# Redesigning a minibinder for a bacterial DUF7718 protein

The target was a bacterial DUF7718 domain-containing protein, possibly just one domain of it. Its binding site lay mostly on β-strands, where hydrophobic side chains mixed with polar and charged ones.

Target sequence: MRKKKRKQKSRVNSDKRLTQYNLSTNNRITYVYEHLPNKNTTEIICVSLDIKIIDDWVTIIYYDSHHSGILHRHTRIAYNDDADIVDYDRVKRKGTWNKLLHWAIEDIKNNYLWYKRKFLRLNKPLLKDIEVEEY

Starting 76-residue binder: MSEVERIKNEVIAALKEDVRKSKPKTLTQALLIAISYFSEFEKRLEAAGIKLTQKESIALFSQFVDAAEEVYDELQ

Structure prediction before any mutation:
């Protein structure tokens, strides 16, 4: 459905839903999505994994579908830079927006340590003297 | 005005300025900035010895999200 290219005025009348909670002490998930009053669409604005480094929460993975109408995943490359890698092919899914939202949430809930370990390994030079708690 | 409200207003002002300067290309990018500034807000509350309930935290987070969206929409 091409409803995702229907821009603008949706946000004036939309019902935004948001949640944030810890997966463990130092790891948390955030998700923000929209329900439109006419129930024509639910758009995934953000489903993110945040990890705590020192005293800051850092987003290392996020999903969205808002601007493209297709679920895709962004993976942060470097601790000191906002650049990311975008994956469409590896996260292609069919189904309702509710199913896609649940899939993205479950992916993070089930795999967040793998995502975290990969991020920390790739950024070891920047983080070598910092203890980052796994949980 | 409470200390929480004062700190919130300061960090939201910084968030809005950052969204205006960085001109995120998508709403998602604007909201990621909001998530980052909400983390800064949480750090300042912790330094001030203030703890929020989950309900209070979500209500305040929603204000950061709304602020970022407001600026993003103005830039379109």
């Amino acid at each position: 459905m091409r409803k995702k290219k229907r821009k603008q005025k949706s946000r004036v009348n939309s019902d935004k839903r948001l949640t944030q909670y810890n997966l463990s002490t130092n790891n948390r998930i955030t998700y923000v999505y929209e329900h439109l009053p006419n129930k024509n669409t639910t758009e995934i604005i953000c489903v993110s994994l945040d990890i705590k480094i020192i005293d800051d929460w850092v987003t290392i993975i996020y999903y969205d579908s808002h601007h493209s109408g297709i679920l895709h995943r962004h993976t942060r490359i470097a601790y000191n830079d906002d650049a990311d890698i975008v994956d469409y092919d590896r996260v292609k899914r069919k189904g309702t927006w509710n199913k896609l939202l649940h899939w993205a949430i479950e992916d993070i809930k089930n795999n967040y340590l793998w995502y975290k370990r990969k991020f920390l390994r790739l950024n070891k030079p920047l983080l070598k003297d910092i203890e980052v708690e796994e949980y | 005005m409470s200390e929480v409200e004062r700190i919130k207003n300061e960090v939201i002002a910084a968030l809005k300025e950052d969204v205006r300067k960085s001109k995120p290309k998508t709403l998602t990018q604007a909201l990621l900035i909001a998530i980052s500034y909400f983390s800064e807000f949480e750090k300042r509350l912790e330094a001030a010895g203030i703890k929020l309930t989950q309900k209070e935290s979500i209500a305040l987070f929603s204000q950061f999200v709304d602020a970022a969206e407001e600026v993003y929409d103005e830039l379109q």

The binder's helix 2 lay against target Thr30, Val32, Ile45, Trp57 and Tyr62, while helix 3 ran past target Gln20 and Leu18 toward Lys16 and Arg11. All structures and outcomes came from comparing computer predictions, not from measurements. Each step started from the running best.

## Step 1: Leu27Asn + Phe38Pro

In helix 2, Leu27 rested against target Ile45 and His66, and Phe38 grazed target Gln20. The variant scored far below the start, and no reliable binding arrangement emerged. Proline may have disrupted the helix, and asparagine was probably a poor partner for isoleucine.

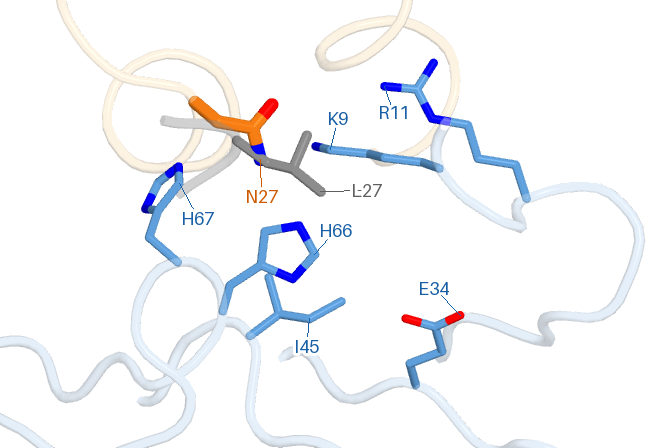
Leu27Asn near target Ile45, His66 and His67, with the old side chain gray, the new one orange and target residues blue. In every panel, a dashed line is a polar contact in that particular model; the text follows the consensus of the predictions, so the two can differ.

## Step 2: Phe38Leu + Asp66Gly

Phe38 only brushed target Gln20, whereas Asp66 in helix 3 formed a salt bridge with target Lys16. The modelled interaction got much weaker. Leu38 kept the light contact, but Gly66 lost the bridge, and packing loosened elsewhere. Flexible glycine may also have destabilized the helix.

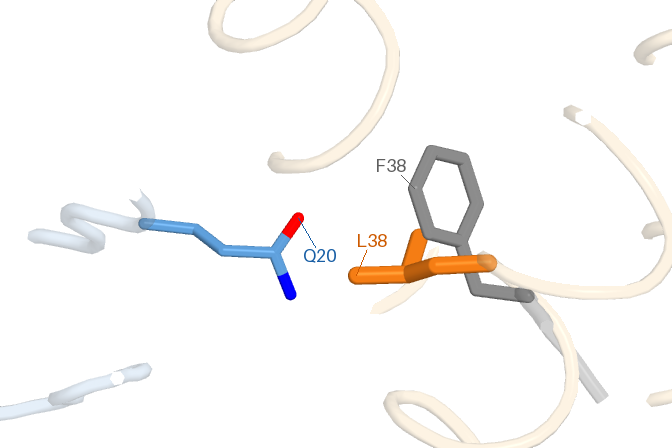
Phe38Leu beside target Gln20.

## Step 3: Gln29Lys + Glu69Asp

Gln29 in helix 2 skimmed target Tyr62. Glu69 in helix 3 paired with target Arg11 and Lys16 but sat near the target's negative Glu34. This design came out ahead in the prediction and became the running best. Lys29 hydrogen-bonded to Tyr62, and the shorter Asp69 kept its bridges, perhaps with less repulsion from Glu34.

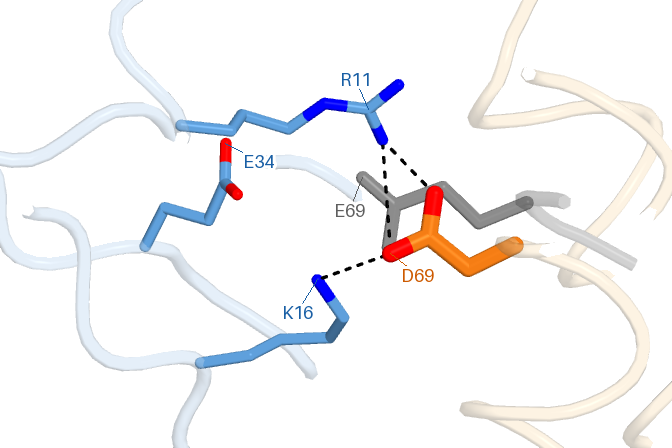
Glu69Asp among target Arg11, Lys16 and Glu34.

## Step 4: Leu27Tyr + Leu32Gln + Gln54Asn

Leu27 and Leu32 in helix 2 touched target Ile45 and Tyr62, respectively, and Gln54 in helix 3 hydrogen-bonded to the backbone of target Gln20. The result was expected to be a much weaker binder. It could not be placed reliably on the target, leaving the cause unclear.

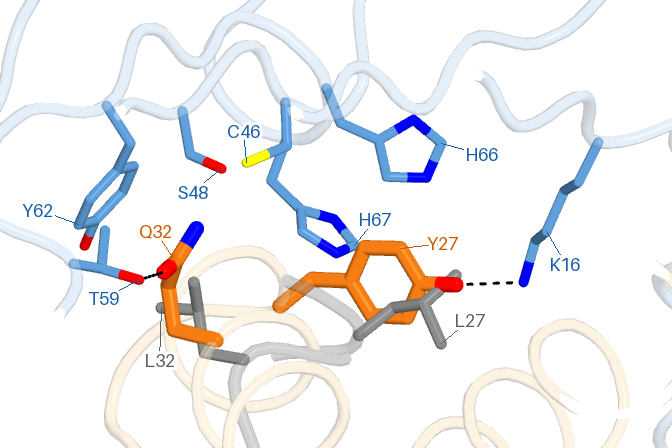
Leu27Tyr + Leu32Gln with target residues including Tyr62, His66 and His67.

## Step 5: Leu27Trp + Ser39Val

Leu27 leaned on target Ile45, and Ser39, farther along helix 2, on target Trp57. The pair fell far behind in the prediction. Trp27 additionally reached target His66 and His67, but the binder shifted, possibly to fit the bulky ring. Thr28 lost its hydrogen bond to Ile45, and Glu42 its salt bridge to target Arg28.

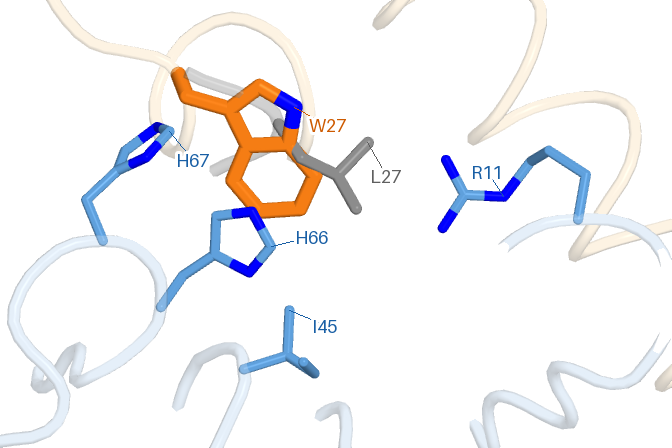
Leu27Trp with target Arg11, Ile45, His66 and His67.

## Step 6: Gln54Met + Asp66Thr + Gln76Ala

Gln54 bonded to target Gln20, Asp66 now only grazed target Lys16, and terminal Gln76 had no steady partner. The modelled interaction weakened sharply. Thr66 met target Asn13, but Met54 and nearby Ile58 lost their hold, plausibly because methionine could not replace glutamine's hydrogen bond.

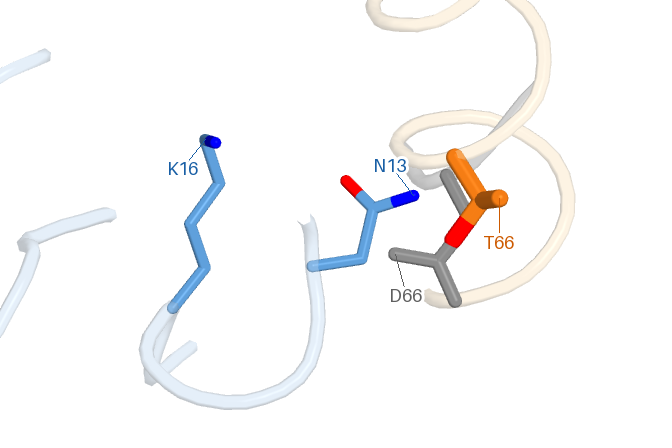
Asp66Thr near target Asn13 and Lys16.

## Step 7: Ser36Lys + Phe61Leu + Asp73Asn

Ser36 in helix 2 made no lasting contact. In helix 3, Phe61 covered target Leu18, Gln20 and Thr30, and Asp73 paired with target Arg11. The variant scored above the running best and replaced it.

Leu61 kept Leu18 and Gln20, while Lys36 and Asn73 had no steady partners. Leu32 gained contact with target Cys46, and Ser39 bonded to the backbone of target Trp57. The smaller leucine may have let helix 2 settle better.

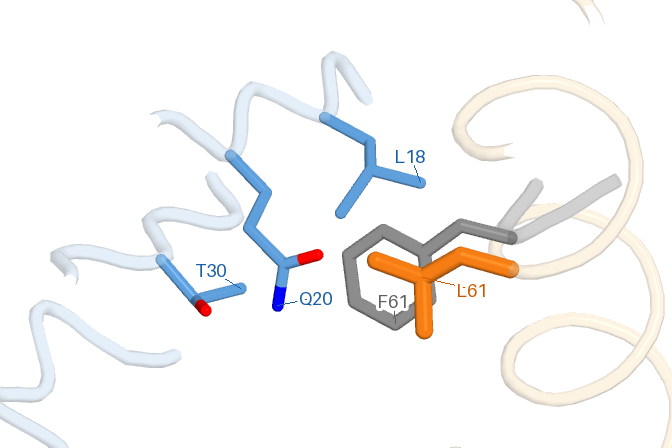
Phe61Leu with target Leu18, Gln20 and Thr30.

## Step 8: Lys43Phe + Ile58Met

Lys43 in helix 2 touched target Asp55 and formed a salt bridge with Asp56, while Ile58 in helix 3 met target Gln20. The design came out behind in the prediction. Met58 added target Thr19, but Phe43 lost the bridge, suggesting that this acidic patch preferred a positive charge.

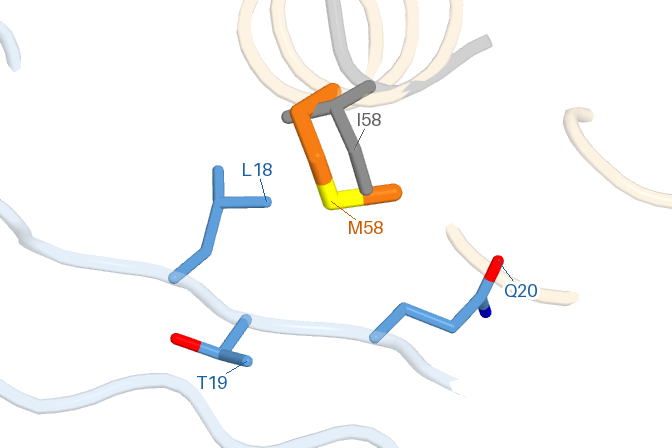
Ile58Met beside target Leu18, Thr19 and Gln20.

## Step 9: Leu27Phe + Lys43Gly + Gln76Ser

Leu27 contacted target Ile45 and His66, Lys43 engaged target Asp55 and Asp56, and Gln76 was free. This combination scored far below the running best. Phe27 lay against target Lys16 and Ile45, while Gly43 abandoned the acidic patch, a likely contributor to the drop.

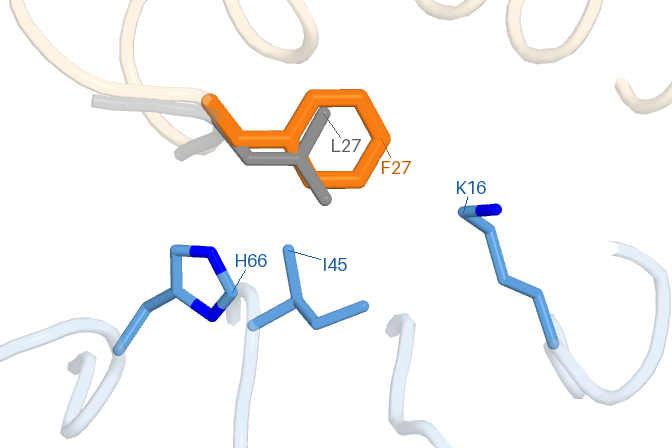
Leu27Phe with target Lys16, Ile45 and His66.

## Step 10: Gln54Asn + Leu61Ala

Gln54 held the backbone of target Gln20, and Leu61 sat against target Leu18 and Gln20. A much weaker binder was predicted. Asn54 lost the hydrogen bond and Ala61 reached only Leu18, so both side chains were probably too short.

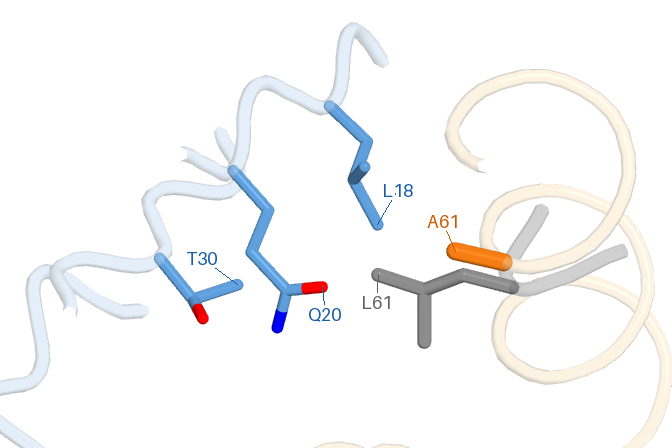
Leu61Ala near target Leu18, Gln20 and Thr30.

## Step 11: Leu31Val + Ser39Gly

In helix 2, Leu31 nestled against target Val32 and Ile45, and Ser39 hydrogen-bonded to the backbone of target Trp57. The modelled interaction got stronger, and both substitutions were carried forward.

Val31 kept the same partners, Gly39 lost the bond, and binder Glu40 approached the like-charged target Asp56. These contacts did not explain the gain, though smaller side chains may have eased the fit.

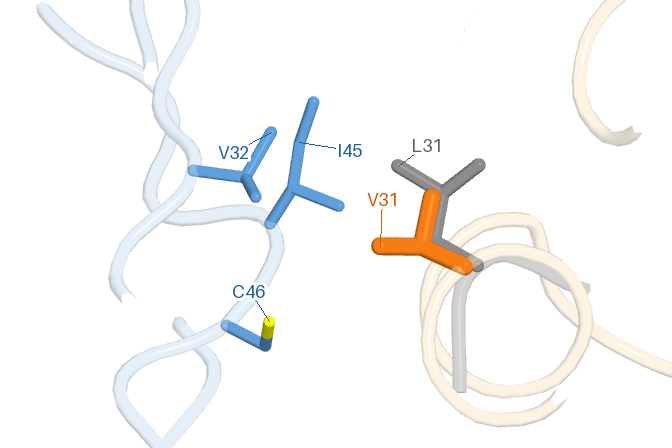
Leu31Val with target Val32, Ile45 and Cys46.

## Step 12: Lys29Gln + Asp69Glu

Lys29 by now only brushed target Tyr62, while Asp69 bridged target Arg11 and Lys16. The prediction was about level, so the running best stayed. Gln29 had no steady contact, and Glu69 kept Lys16 but lost Arg11 and neared target Glu34. The pair adopted in step 3 apparently mattered less in this background.

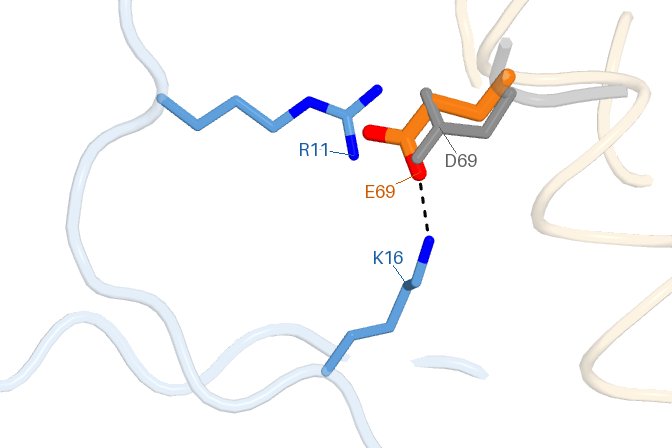
Asp69Glu beside target Arg11 and Lys16.

## Step 13: Leu32Val + Asn73Tyr

Leu32 rested on target Tyr62, and Asn73 skimmed target Arg11. The variant scored about the same and was not kept. Val32 touched target Thr59 and Tyr62, and Tyr73 found target Arg6, but binder Val31 parted from target Val32. Gains and losses may have cancelled.

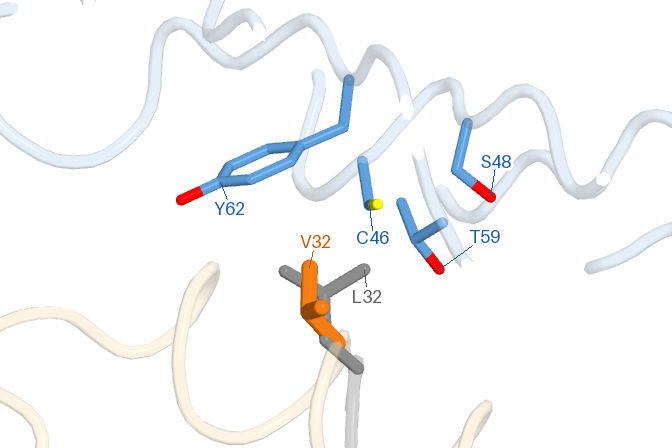
Leu32Val among target Cys46, Ser48, Thr59 and Tyr62.

## Step 14: Glu5Asp + Leu52Ile + Asp69Glu

Glu5 in helix 1 and Leu52 in a loop had no steady partners, while Asp69 paired with target Arg11 and Lys16. The modelled interaction hardly changed, and the running best stood. Asp5 and Ile52 stayed off the interface, and Glu69's remaining bridge to Lys16 seemed sufficient.

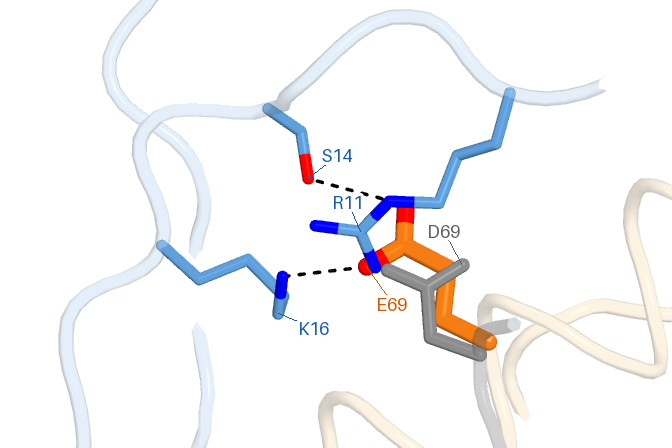
Asp69Glu with target Arg11, Ser14 and Lys16.

## Step 15: Glu42Arg + Ile58Thr

Glu42 in helix 2 formed a salt bridge with target Arg28, and Ile58 lay across target Thr19 and Gln20. The design came out far behind in the prediction. Arg42 hydrogen-bonded to Gln20 but put a positive charge beside Arg28, while Thr58 merely grazed target Leu18. Repulsion and lost packing probably both contributed.

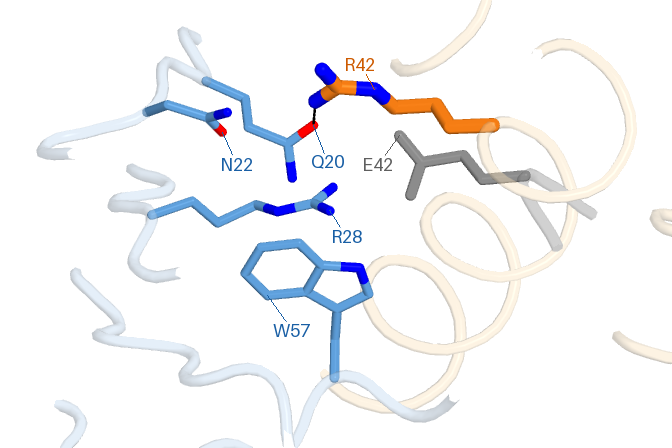
Glu42Arg near target Gln20, Asn22, Arg28 and Trp57.

## Step 16: Val31Leu + Leu61Phe + Asp69Glu

Val31 touched target Val32 and Ile45, Leu61 met target Leu18 and Gln20, and Asp69 bridged target Arg11 and Lys16. The variant was expected to be a weaker binder. Phe61 regained target Thr30, but Glu69 lost Arg11, and binder Thr28 no longer packed against Ile45. Since Asp69Glu had seemed tolerable earlier, extra bulk at 31 or 61 was the likelier cause.

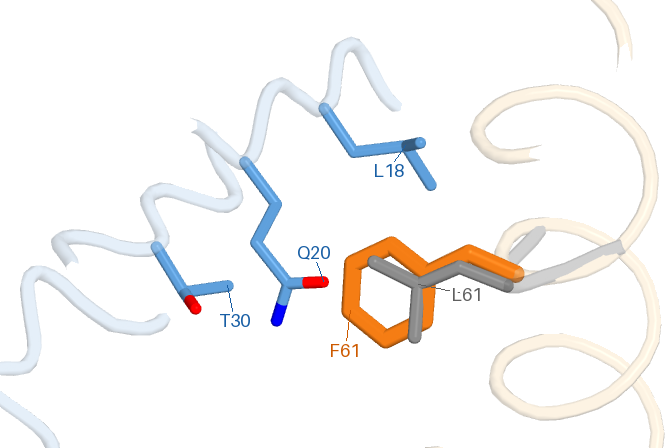
Leu61Phe with target Leu18, Gln20 and Thr30.

## Step 17: Leu27Met + Glu46Met + Glu74Ile

Leu27 contacted target Ile45, while Glu46 in helix 2 and Glu74 in helix 3 lacked steady partners. The result roughly tied with the running best and was not adopted. Met27 kept Ile45 and added target Lys16, and the other two stayed unengaged. Flexible, nonpolar methionine seemed a workable substitute for leucine.

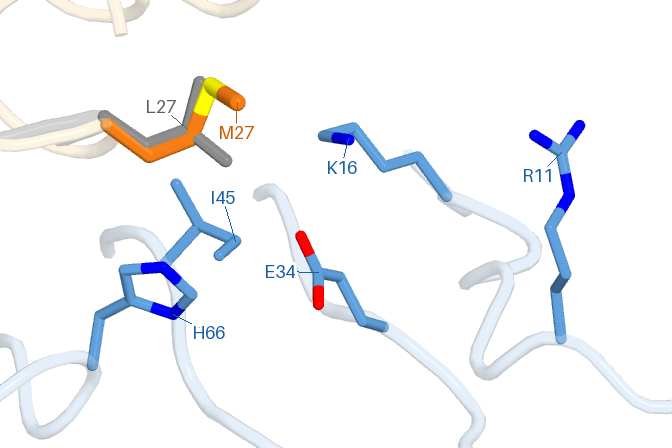
Leu27Met with target residues including Lys16, Ile45 and His66.

## The resulting design

The best design combined Gln29Lys + Leu31Val + Ser36Lys + Ser39Gly + Phe61Leu + Glu69Asp + Asp73Asn. It scored far above the start, with a confidently predicted interface.

Final sequence: MSEVERIKNEVIAALKEDVRKSKPKTLTKAVLIAIKYFGEFEKRLEAAGIKLTQKESIALLSQFVDAADEVYNELQ

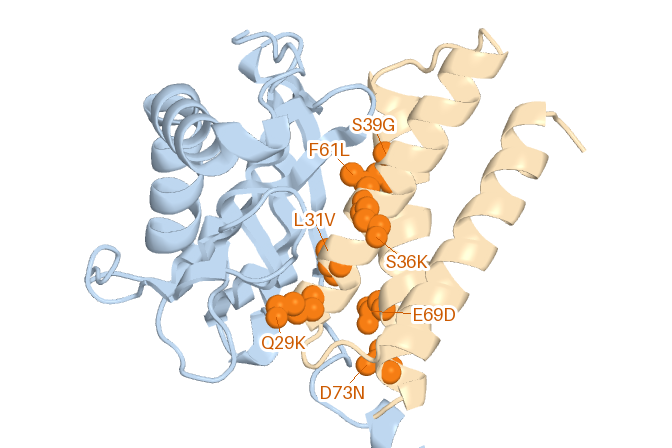
The final complex, with the target pale blue, the binder pale orange and side chains that differ from the start as orange spheres.

## What this target wants from a binder

Substitutions always came in groups, so preferences at single positions remain inferences.

The predictions favored moderately sized aliphatic side chains against the strands. On helix 2, Leu27 and Val31 covered target Ile45, Leu32 met target Tyr62, and Ile35 met target Thr30. On helix 3, Ile58, Leu61 and Val65 lined the target from Leu18 to Gln20. Methionine at 27 and valine at 32 appeared acceptable.

Around this packing, the favored designs kept hydrogen bonds from Thr28 and Gln54 to the target backbone. They also matched charges: Glu42 with target Arg28, Lys43 with target Asp56, and acidic residues at 66 and 69 with target Lys16.

The predictions disfavored binders with aromatics or asparagine at 27, proline within helix 2, a positive charge at 42, or a lost charge at 43 or 66. The same went for replacing Gln54, shrinking 58 to threonine or 61 to alanine, and restoring bulk at 31 and 61 together.